# Shaping an antibody against dynein light chain

A lysine in a loop near the start of dynein light chain meets a serine and neighbouring aspartates on our starting antibody Fv. Beside it run a strand and a helix. All structures and binding outcomes here are computational estimates, not measurements.

Target sequence: MAAYNKAVIKSVDLSDVMQQDAVDVAKEAVSRNVIERDIATYIKAEFDLKYSHTWHCVAGQNHGNYFTYEARHFIHFMLGHLSLLLFKAG

Starting antibody: VH: EVQLVESGGGLVQPGGSLRLSCAASGFSLYFQAMHWVRQAPGKGLEWVASIRRRSGRTSYADSVKGRFTISADTSKNTAYLQMNSLRAEDTAVYYCARELTVFDVEGRIIISLLYWGQGTLVTVSS VL: DIQMTQSPSSLSASVGDRVTITCRASQSIISSVAWYQQKPGKAPKLLIYSTDDLESGVPSRFSGSRSGTDFTLTISSLQPEDFATYYCQQGYSYPPLTFGQGTKVEIK

A model of the two together, with the target as the first chain:
């Protein structure tokens, strides 16, 4: 059921295709995993594979000040009540 | 926190031009789609234009195509609406607004307008 | 373009009443309706997005629902601060975004 939540975009610096992929991969991640760390690991792994490394993903409830001004490929979104931050460092 | 402040409204004659500004604070407009919506006195809301800042992609209502141009200057964190060939029916309060994007359970895109400025009045009359 | 037909155009109700405002879309717009509240001299304020999601800080007495192409805003117990004009907006068939013509709610 968590995989069938709406995704609410909070902030994004990705192409439209990558934004859609992030949402789709996150839905798959929550369908396979319960623990937030495993969800984040799944999303990172899929993005590293599809878009080349190095991606990072944080899953939880409070991300406010995590990424720096140098992170230019990112998306922050809610999938249901789960907060997801996905970004490419470097 | 998040604020949008419109400016540049005023009285202008038919056929004239005016440029509206929307200064954003509390977020970078580079990462958000911005919209202009207008409301004629005593009337409802009418969508006017949007810009998707990353791509620079713009869209316009049929009523303003060819006369209005939306743009953004990310270094000033400000969106603009250039209005040319103004007509009496363009008289309205003009609001800028920041998009809220939702992907539904099937991945379809749904757009609403989360943050609004206080508006700036444009009056087109002789 | 999608036409959003909003009804009623105005209503009067007492504090504590349940108030229902409807919008009908001219074709399928999925669950894409947003509802806005506008007080005189002020900008619209988002209440509900994607048909039934309550925006942060909006009182729980506001709710939204859908039946086919009919969309409803409900205020479960009207309060004095709820007198305003309410607009629906479809957000799926874009451009353009389209709004209903508004419903003015007056307190008796």
């Amino acid at each position: 059921m968590a995989a069938y939540n709406k995704a609410v975009i909070k902030s994004v610096d990705l192409s439209d295709v990558m934004q859609q992929d992030a949402v789709d991969v996150a839905k798959e991640a929550v369908s396979r995993n319960v623990i937030e760390r495993d969800i984040a690991t799944y999303i990172k792994a899929e993005f590293d594979l599809k878009y080349s490394h190095t991606w990072h993903c944080v899953a939880g409830q409070n991300h406010g000040n995590y990424f720096t001004y140098e992170a230019r490929h990112f998306i922050h979104f809610m999938l249901g009540h789960l907060s997801l931050l996905l970004f490419k460092a470097g | 926190e998040v604020q949008l402040v419109e400016s540049g409204g005023g009285l202008v004659q038919p056929g004239g031009s005016l440029r509206l500004s929307c200064a954003a604070s509390g977020f970078s407009l580079y990462f958000q789609a911005m919209h202009w919506v207008r409301q004629a006195p005593g009337k409802g809301l009418e969508w006017v234009a949007s810009i998707r800042r990353r791509s620079g992609r713009t869209s316009y209502a049929d009523s303003v195509k060819g006369r209005f141009t939306i743009s953004a200057d990310t270094s000033k964190n400000t969106a603009y609406l250039q209005m040319n060939s103004l007509r009496a029916e363009d008289t309205a309060v003009y609001y800028c607004a920041r998009e809220l994007t939702v992907f539904d359970v099937e991945g379809r895109i749904i757009i609403s307008l989360l943050y609004w400025g206080q508006g700036t009045l444009v009056t087109v009359s002789s | 373009d999608i036409q959003m037909t909003q009804s009623p155009s105005s209503l009067s109700a007492s504090v504590g009443d349940r108030v229902t405002i409807t919008c009908r879309a001219s074709q399928s717009i999925i669950s894409s309706v947003a509802w806005y509240q506008q007080k005189p001299g002020k900008a619209p304020k988002l209440l509900i997005y994607s048909t039934d999601d309550l925006e942060s800080g909006v009182p729980s007495r506001f709710s939204g629902s859908r039946s086919g192409t009919d969309f409803t805003l409900t205020i479960s117990s009207l309060q004095p601060e709820d007198f305003a004009t309410y607009y629906c907006q479809q957000g799926y068939s874009y451009p353009p975004l389209t709004f209903g013509q508004g419903t003015k709610v007056e307190i008796k």

Numbering is sequential along each chain. Antibody residues carry VH or VL; all others belong to the target. Each design mutates the incumbent, the best design so far, and is compared with it.

## 1. VH F31→H and VH R53→I

VH F31, in CDR-H1, packs against V12, D13 and F74; VH R53, in CDR-H2, has no steady contact. Does predicted binding go up, down or stay flat?

Down. The histidine hydrogen-bonds to D13 and the L14 backbone but leaves V12 and F74, while VH R54 loses its D13 salt bridge. The new bonds probably don't repay those losses.

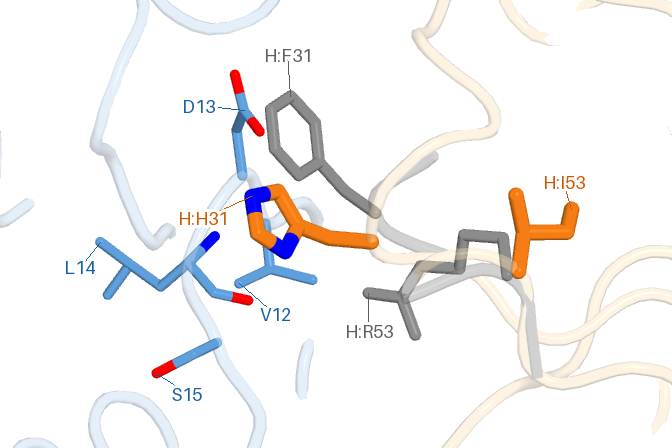
VH F31→H and R53→I near V12, D13 and L14, with the old binder overlaid (old side chains gray, new orange, target blue). Each close-up shows one of several predicted models, with close polar atoms joined by dashes; the text counts only contacts that most of the models share.

## 2. VH F103→Y and VH I109→P

In CDR-H3, VH F103 pairs backbones with A7 and nestles among I9, Q19, Q20 and V23. VH I109 has no steady contact. Would these mutations give a firmer hold?

Yes, firmer in the prediction, and this becomes the incumbent. Tyrosine keeps those contacts and hydrogen-bonds to Q19. Proline grazes Q20, and the VH G107 backbone now bonds to Q20. The added bonds or a stiffer loop could explain the gain.

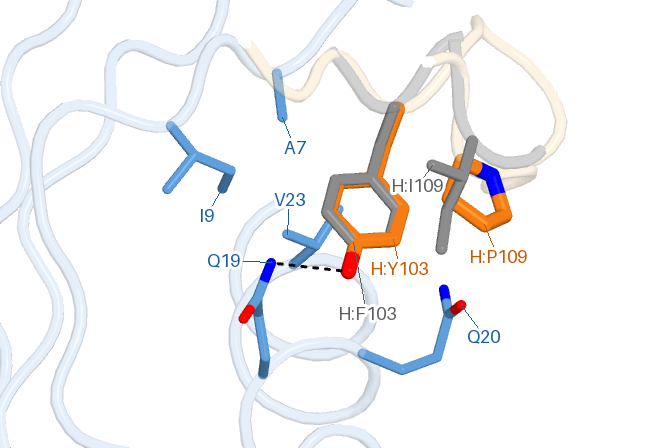
VH F103→Y and I109→P with A7, I9, Q19, Q20 and V23.

## 3. VH Y103→R and VH G107→P

VH Y103 sits between strand and helix, and VH G107 bonds to Q20. Should we expect to keep, gain or lose binding?

It is likely to lose binding. Arginine forms a salt bridge with D16, but proline, lacking a backbone NH, drops the Q20 bond, and VH V102 leaves V8. Charge may be a poor substitute for a ring beside nonpolar I9 and V23.

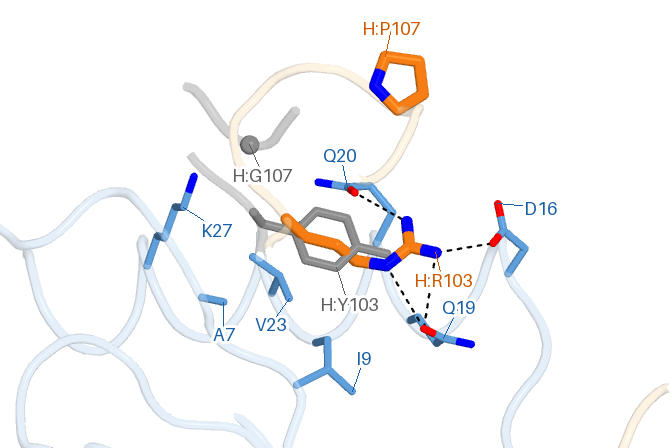
VH Y103→R and G107→P with I9, D16, Q20 and V23.

## 4. VH R54→Y and VH R57→F

These CDR-H2 arginines form salt bridges with D13 and D16, respectively. Is making them aromatic harmful or helpful?

Neither, by the prediction, so the incumbent stays. Tyrosine rests on S15 and phenylalanine finds no steady partner. The lost bridges may contribute little, or new packing may offset them.

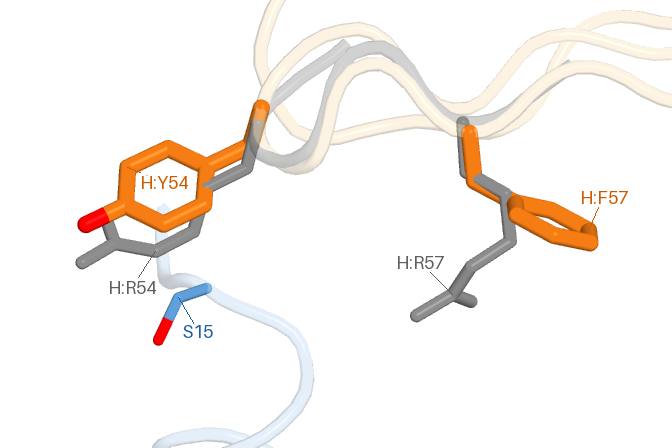
VH R54→Y and R57→F near S15, with the old binder overlaid.

## 5. VH Y103→S and VL D52→V

VH Y103 covers I9 and V23, while VL D52, in CDR-L2, pairs with K6. How does this design look for binding?

Very poor: predicted binding deteriorates sharply, and no reliable pose emerges. Serine presumably leaves the ring's space empty, and valine cannot balance the lysine's charge.

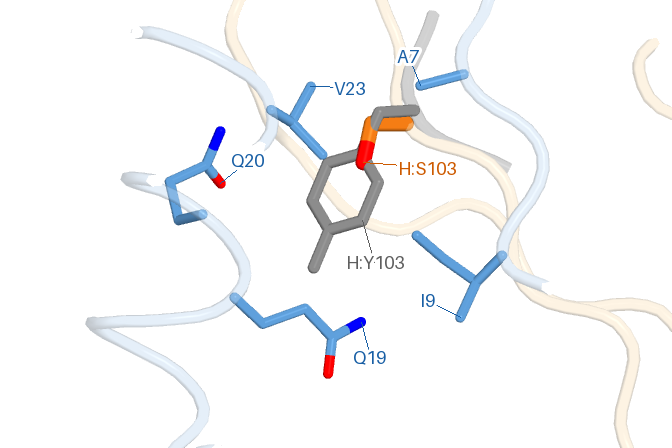
VH Y103→S laid onto the earlier pose, among A7, I9, Q19, Q20 and V23.

## 6. VH G107→T and VH P109→V

VH G107 bonds to Q20, which VH P109 only brushes. Up, down or flat?

Far down in the prediction, with the antibody's placement uncertain. Both replacements branch close to the backbone, which might distort CDR-H3.

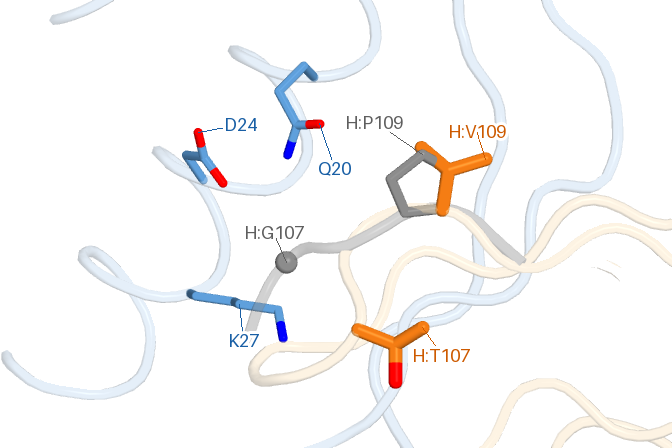
VH G107→T and P109→V laid onto the earlier pose, near Q20, D24 and K27.

## 7. VH Y103→I and VL D52→W

VH Y103 packs between strand and helix; VL D52 bridges to K6. Would these hydrophobic replacements hold the target more firmly?

No, far less firmly as modelled, and no trustworthy pose results. Isoleucine may not match a flat ring's shape, and tryptophan trades charge for bulk.

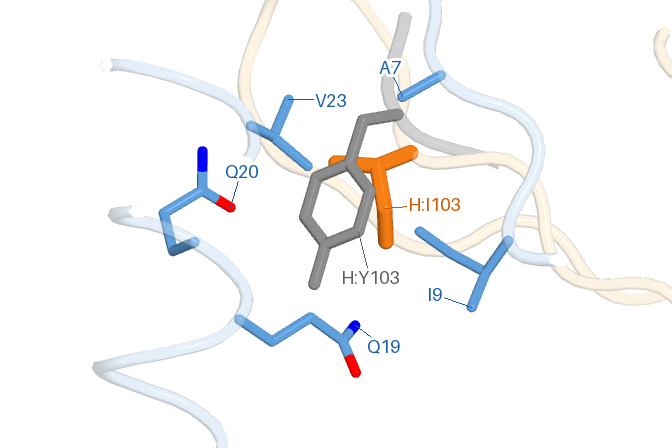
VH Y103→I with A7, I9, Q19, Q20 and V23.

## 8. VL Y49→F and VL S50→Y

Framework residue VL Y49 skims V8. VL S50, in CDR-L2, hydrogen-bonds to K6 through both backbone and side chain. Is binding kept, gained or lost?

A large loss is expected. Phenylalanine packs on V8 and tyrosine on K6, but the serine's hydrogen bonds and the VL D52 salt bridge vanish. The larger ring plausibly disrupts the lysine's polar surroundings.

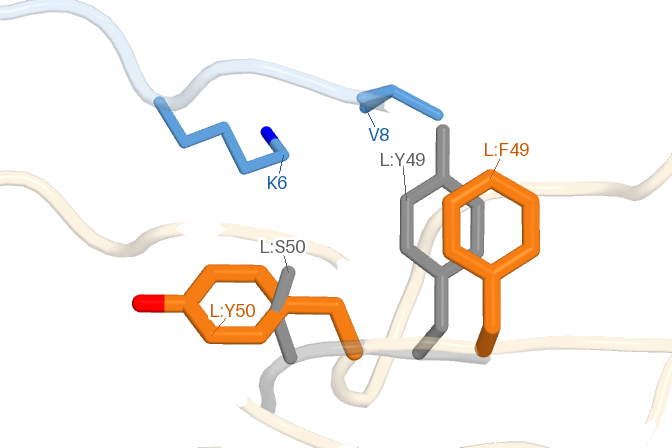
VL S50→Y and Y49→F beside K6 and V8.

## 9. VH Y103→M and VH E106→Y

VH Y103 lies against I9 and V23, and VH E106, further along CDR-H3, hardly reaches K27. Harmful or helpful?

Very harmful, the prediction suggests, with no dependable pose. Flexible methionine may fill the space less well than a ring, though the new tyrosine could also be responsible.

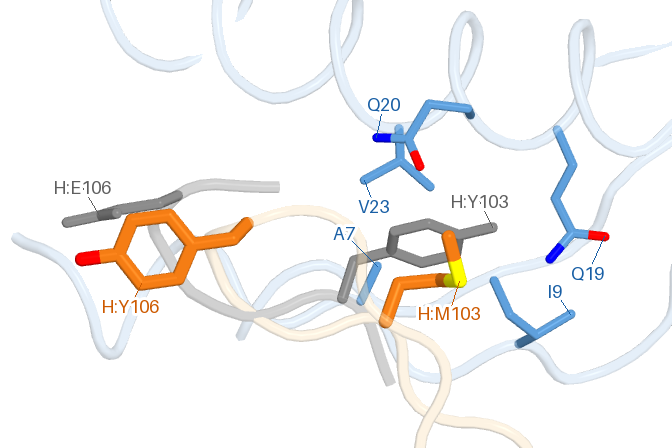
VH Y103→M and E106→Y with A7, I9, Q19, Q20 and V23.

## 10. VH V102→S and VH D104→E

In CDR-H3, VH V102 packs against K6 and V8, and the VH D104 backbone bonds to K27. What is the outlook?

Bleak: computed binding falls steeply and the pose is unresolved. Serine gives up nonpolar surface, and the longer glutamate might unsettle the loop.

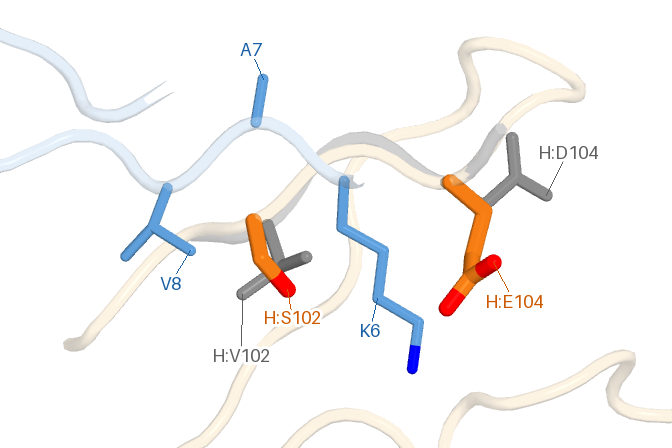
VH D104→E and V102→S near K6, A7 and V8.

## 11. VH E106→S and VL S50→H

VH E106 grazes K27, while VL S50 hydrogen-bonds to K6. Which way does binding move?

Far down, as predicted. The new serine has no steady contact. Histidine still bonds to K6, but the backbone bond disappears, and VH R53 gaining a D16 salt bridge does not rescue the design. Serine's compact geometry may matter at VL 50.

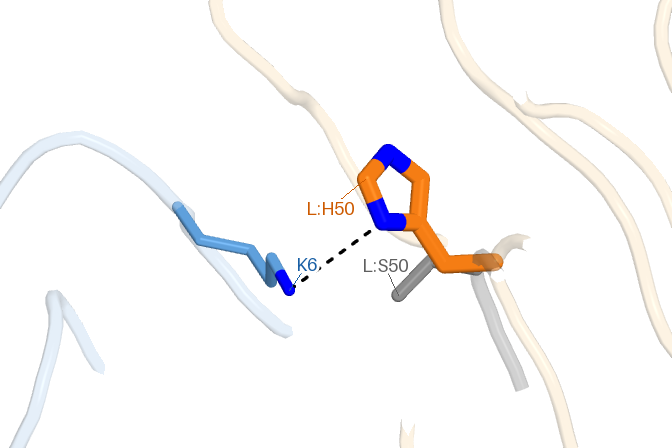
VL S50→H beside K6.

## 12. VH Y103→V and VL S50→E

VH Y103 contacts the strand and helix, and VL S50 holds K6. Would this pair tighten the grip?

No, the modelled grip is much weaker, without a credible pose. Glutamate could attract lysine in principle, but may be too long here, while valine probably underfills the ring's space.

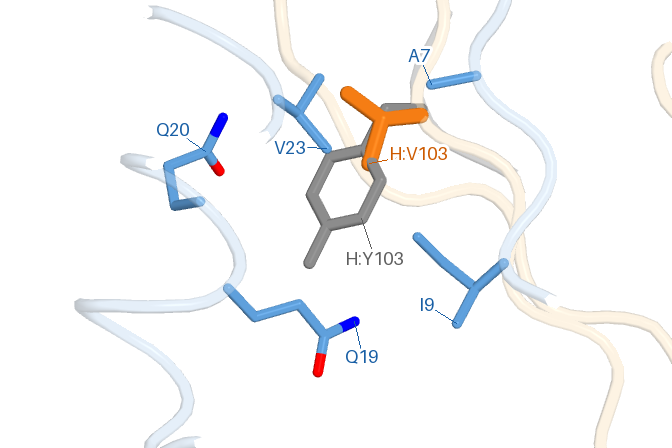
VH Y103→V laid onto the earlier pose, among A7, I9, Q19, Q20 and V23.

## 13. VH Y103→Q and VH V105→H

VH Y103 covers I9 and V23. Nearby, VH V105 packs against Y4 and N5, its backbone bonding to K27. Keep, gain or lose?

A heavy loss is predicted, and the pose is uncertain. Both mutations put polar groups where hydrophobic packing was, a plausible cause.

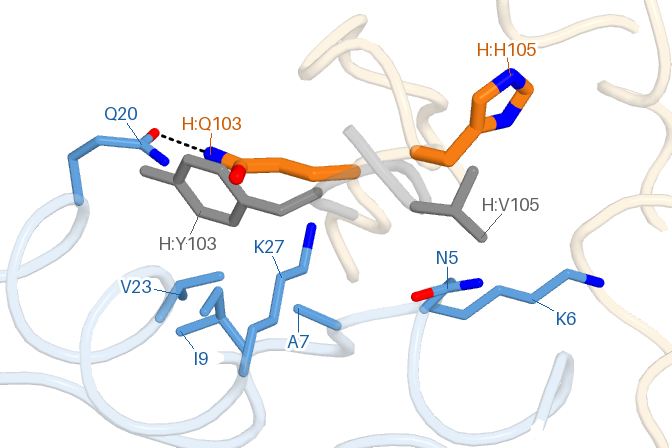
VH Y103→Q and V105→H with N5, I9, V23 and K27.

## 14. VH F31→Q and VH Y103→F

VH F31 touches D13 and F74, and VH Y103 offers its hydroxyl to Q19. Do these mutations harm or help?

They help, by the prediction, giving a new incumbent. Glutamine packs against V12 as well as D13 and F74, and VH R53 gains a salt bridge with D16. Phenylalanine keeps the ring's packing without the Q19 bond, so the hydroxyl seems dispensable.

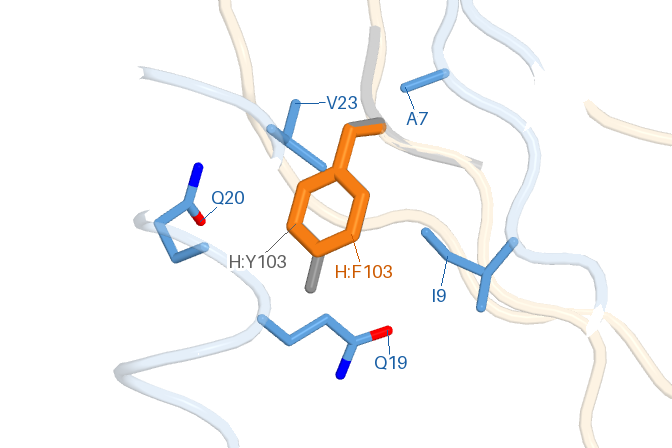
VH Y103→F among A7, I9, Q19, Q20 and V23.

## 15. VH Q32→H and VH G107→S

VH Q32, in CDR-H1, lightly touches K10, S11 and V12; VH G107 bonds to Q20. How does this pair look?

Promising: predicted binding improves, and it becomes the incumbent. Serine keeps the Q20 bond and adds hydrogen bonds to D24 and K27, perhaps fitting where threonine and proline are awkward. Histidine packs on S11, to which VH Q31 now bonds. Either mutation could deserve the credit.

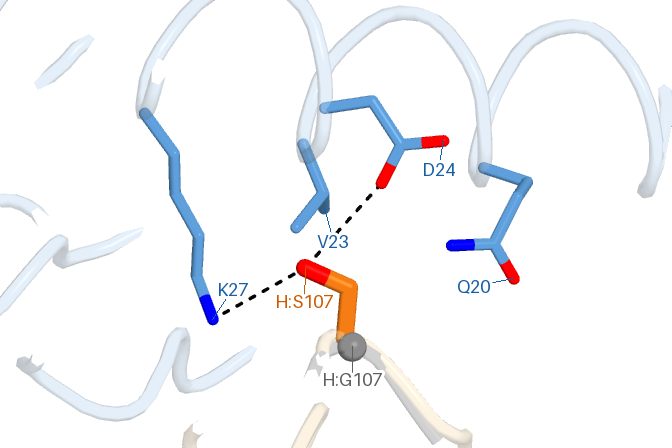
VH G107→S with Q20, V23, D24 and K27.

## 16. VH F103→L and VL S50→A

VH F103 lies among I9, Q19, Q20 and V23, and VL S50 hydrogen-bonds to K6. Up, down or flat?

Sharply down in the prediction. Leucine touches the same residues, and alanine keeps the backbone bond to K6 but loses the hydroxyl's. The VH Q31 bond to S11 and a VH R52 bridge to D16 also go. Those losses, or looser packing by leucine, may be responsible.

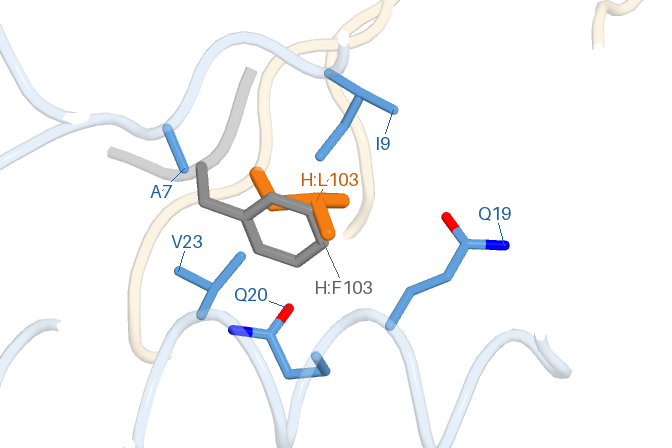
VH F103→L among A7, I9, Q19, Q20 and V23.

## What this target wants

Design 15 is the best overall, with a confidently modelled interface and far better predicted binding than the start. It carries VH F31→Q, Q32→H, G107→S and I109→P.

Final antibody: VH: EVQLVESGGGLVQPGGSLRLSCAASGFSLYQHAMHWVRQAPGKGLEWVASIRRRSGRTSYADSVKGRFTISADTSKNTAYLQMNSLRAEDTAVYYCARELTVFDVESRPIISLLYWGQGTLVTVSS VL: DIQMTQSPSSLSASVGDRVTITCRASQSIISSVAWYQQKPGKAPKLLIYSTDDLESGVPSRFSGSRSGTDFTLTISSLQPEDFATYYCQQGYSYPPLTFGQGTKVEIK

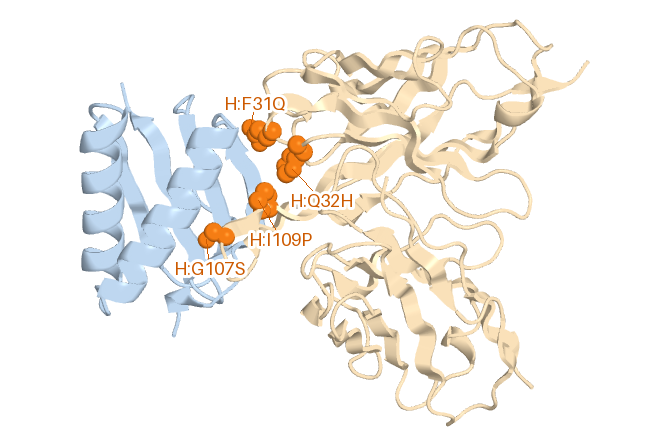
The final complex, with the target pale blue, the binder pale orange and side chains changed from the start as orange spheres.

Mutations always came in pairs, so individual preferences are inferences. The predictions favor a CDR-H3 that pairs with the target strand, VH T101 with I9 and VH F103 with A7, and sets phenylalanine or tyrosine at VH 103 against I9 and V23. They favor keeping valines at VH 102 and 105, and surrounding K6 with VL S50, D52 and D53.

Small, polar VH S107 suits D24 and K27, while VH Q31 and H32 suit the strand around S11. The salt bridges from VH R54 and R57 appear more negotiable. Avoid nonaromatic residues at VH 103, threonine or proline at VH 107, and replacing VL S50 or D52: every design making such a change has weaker predicted binding.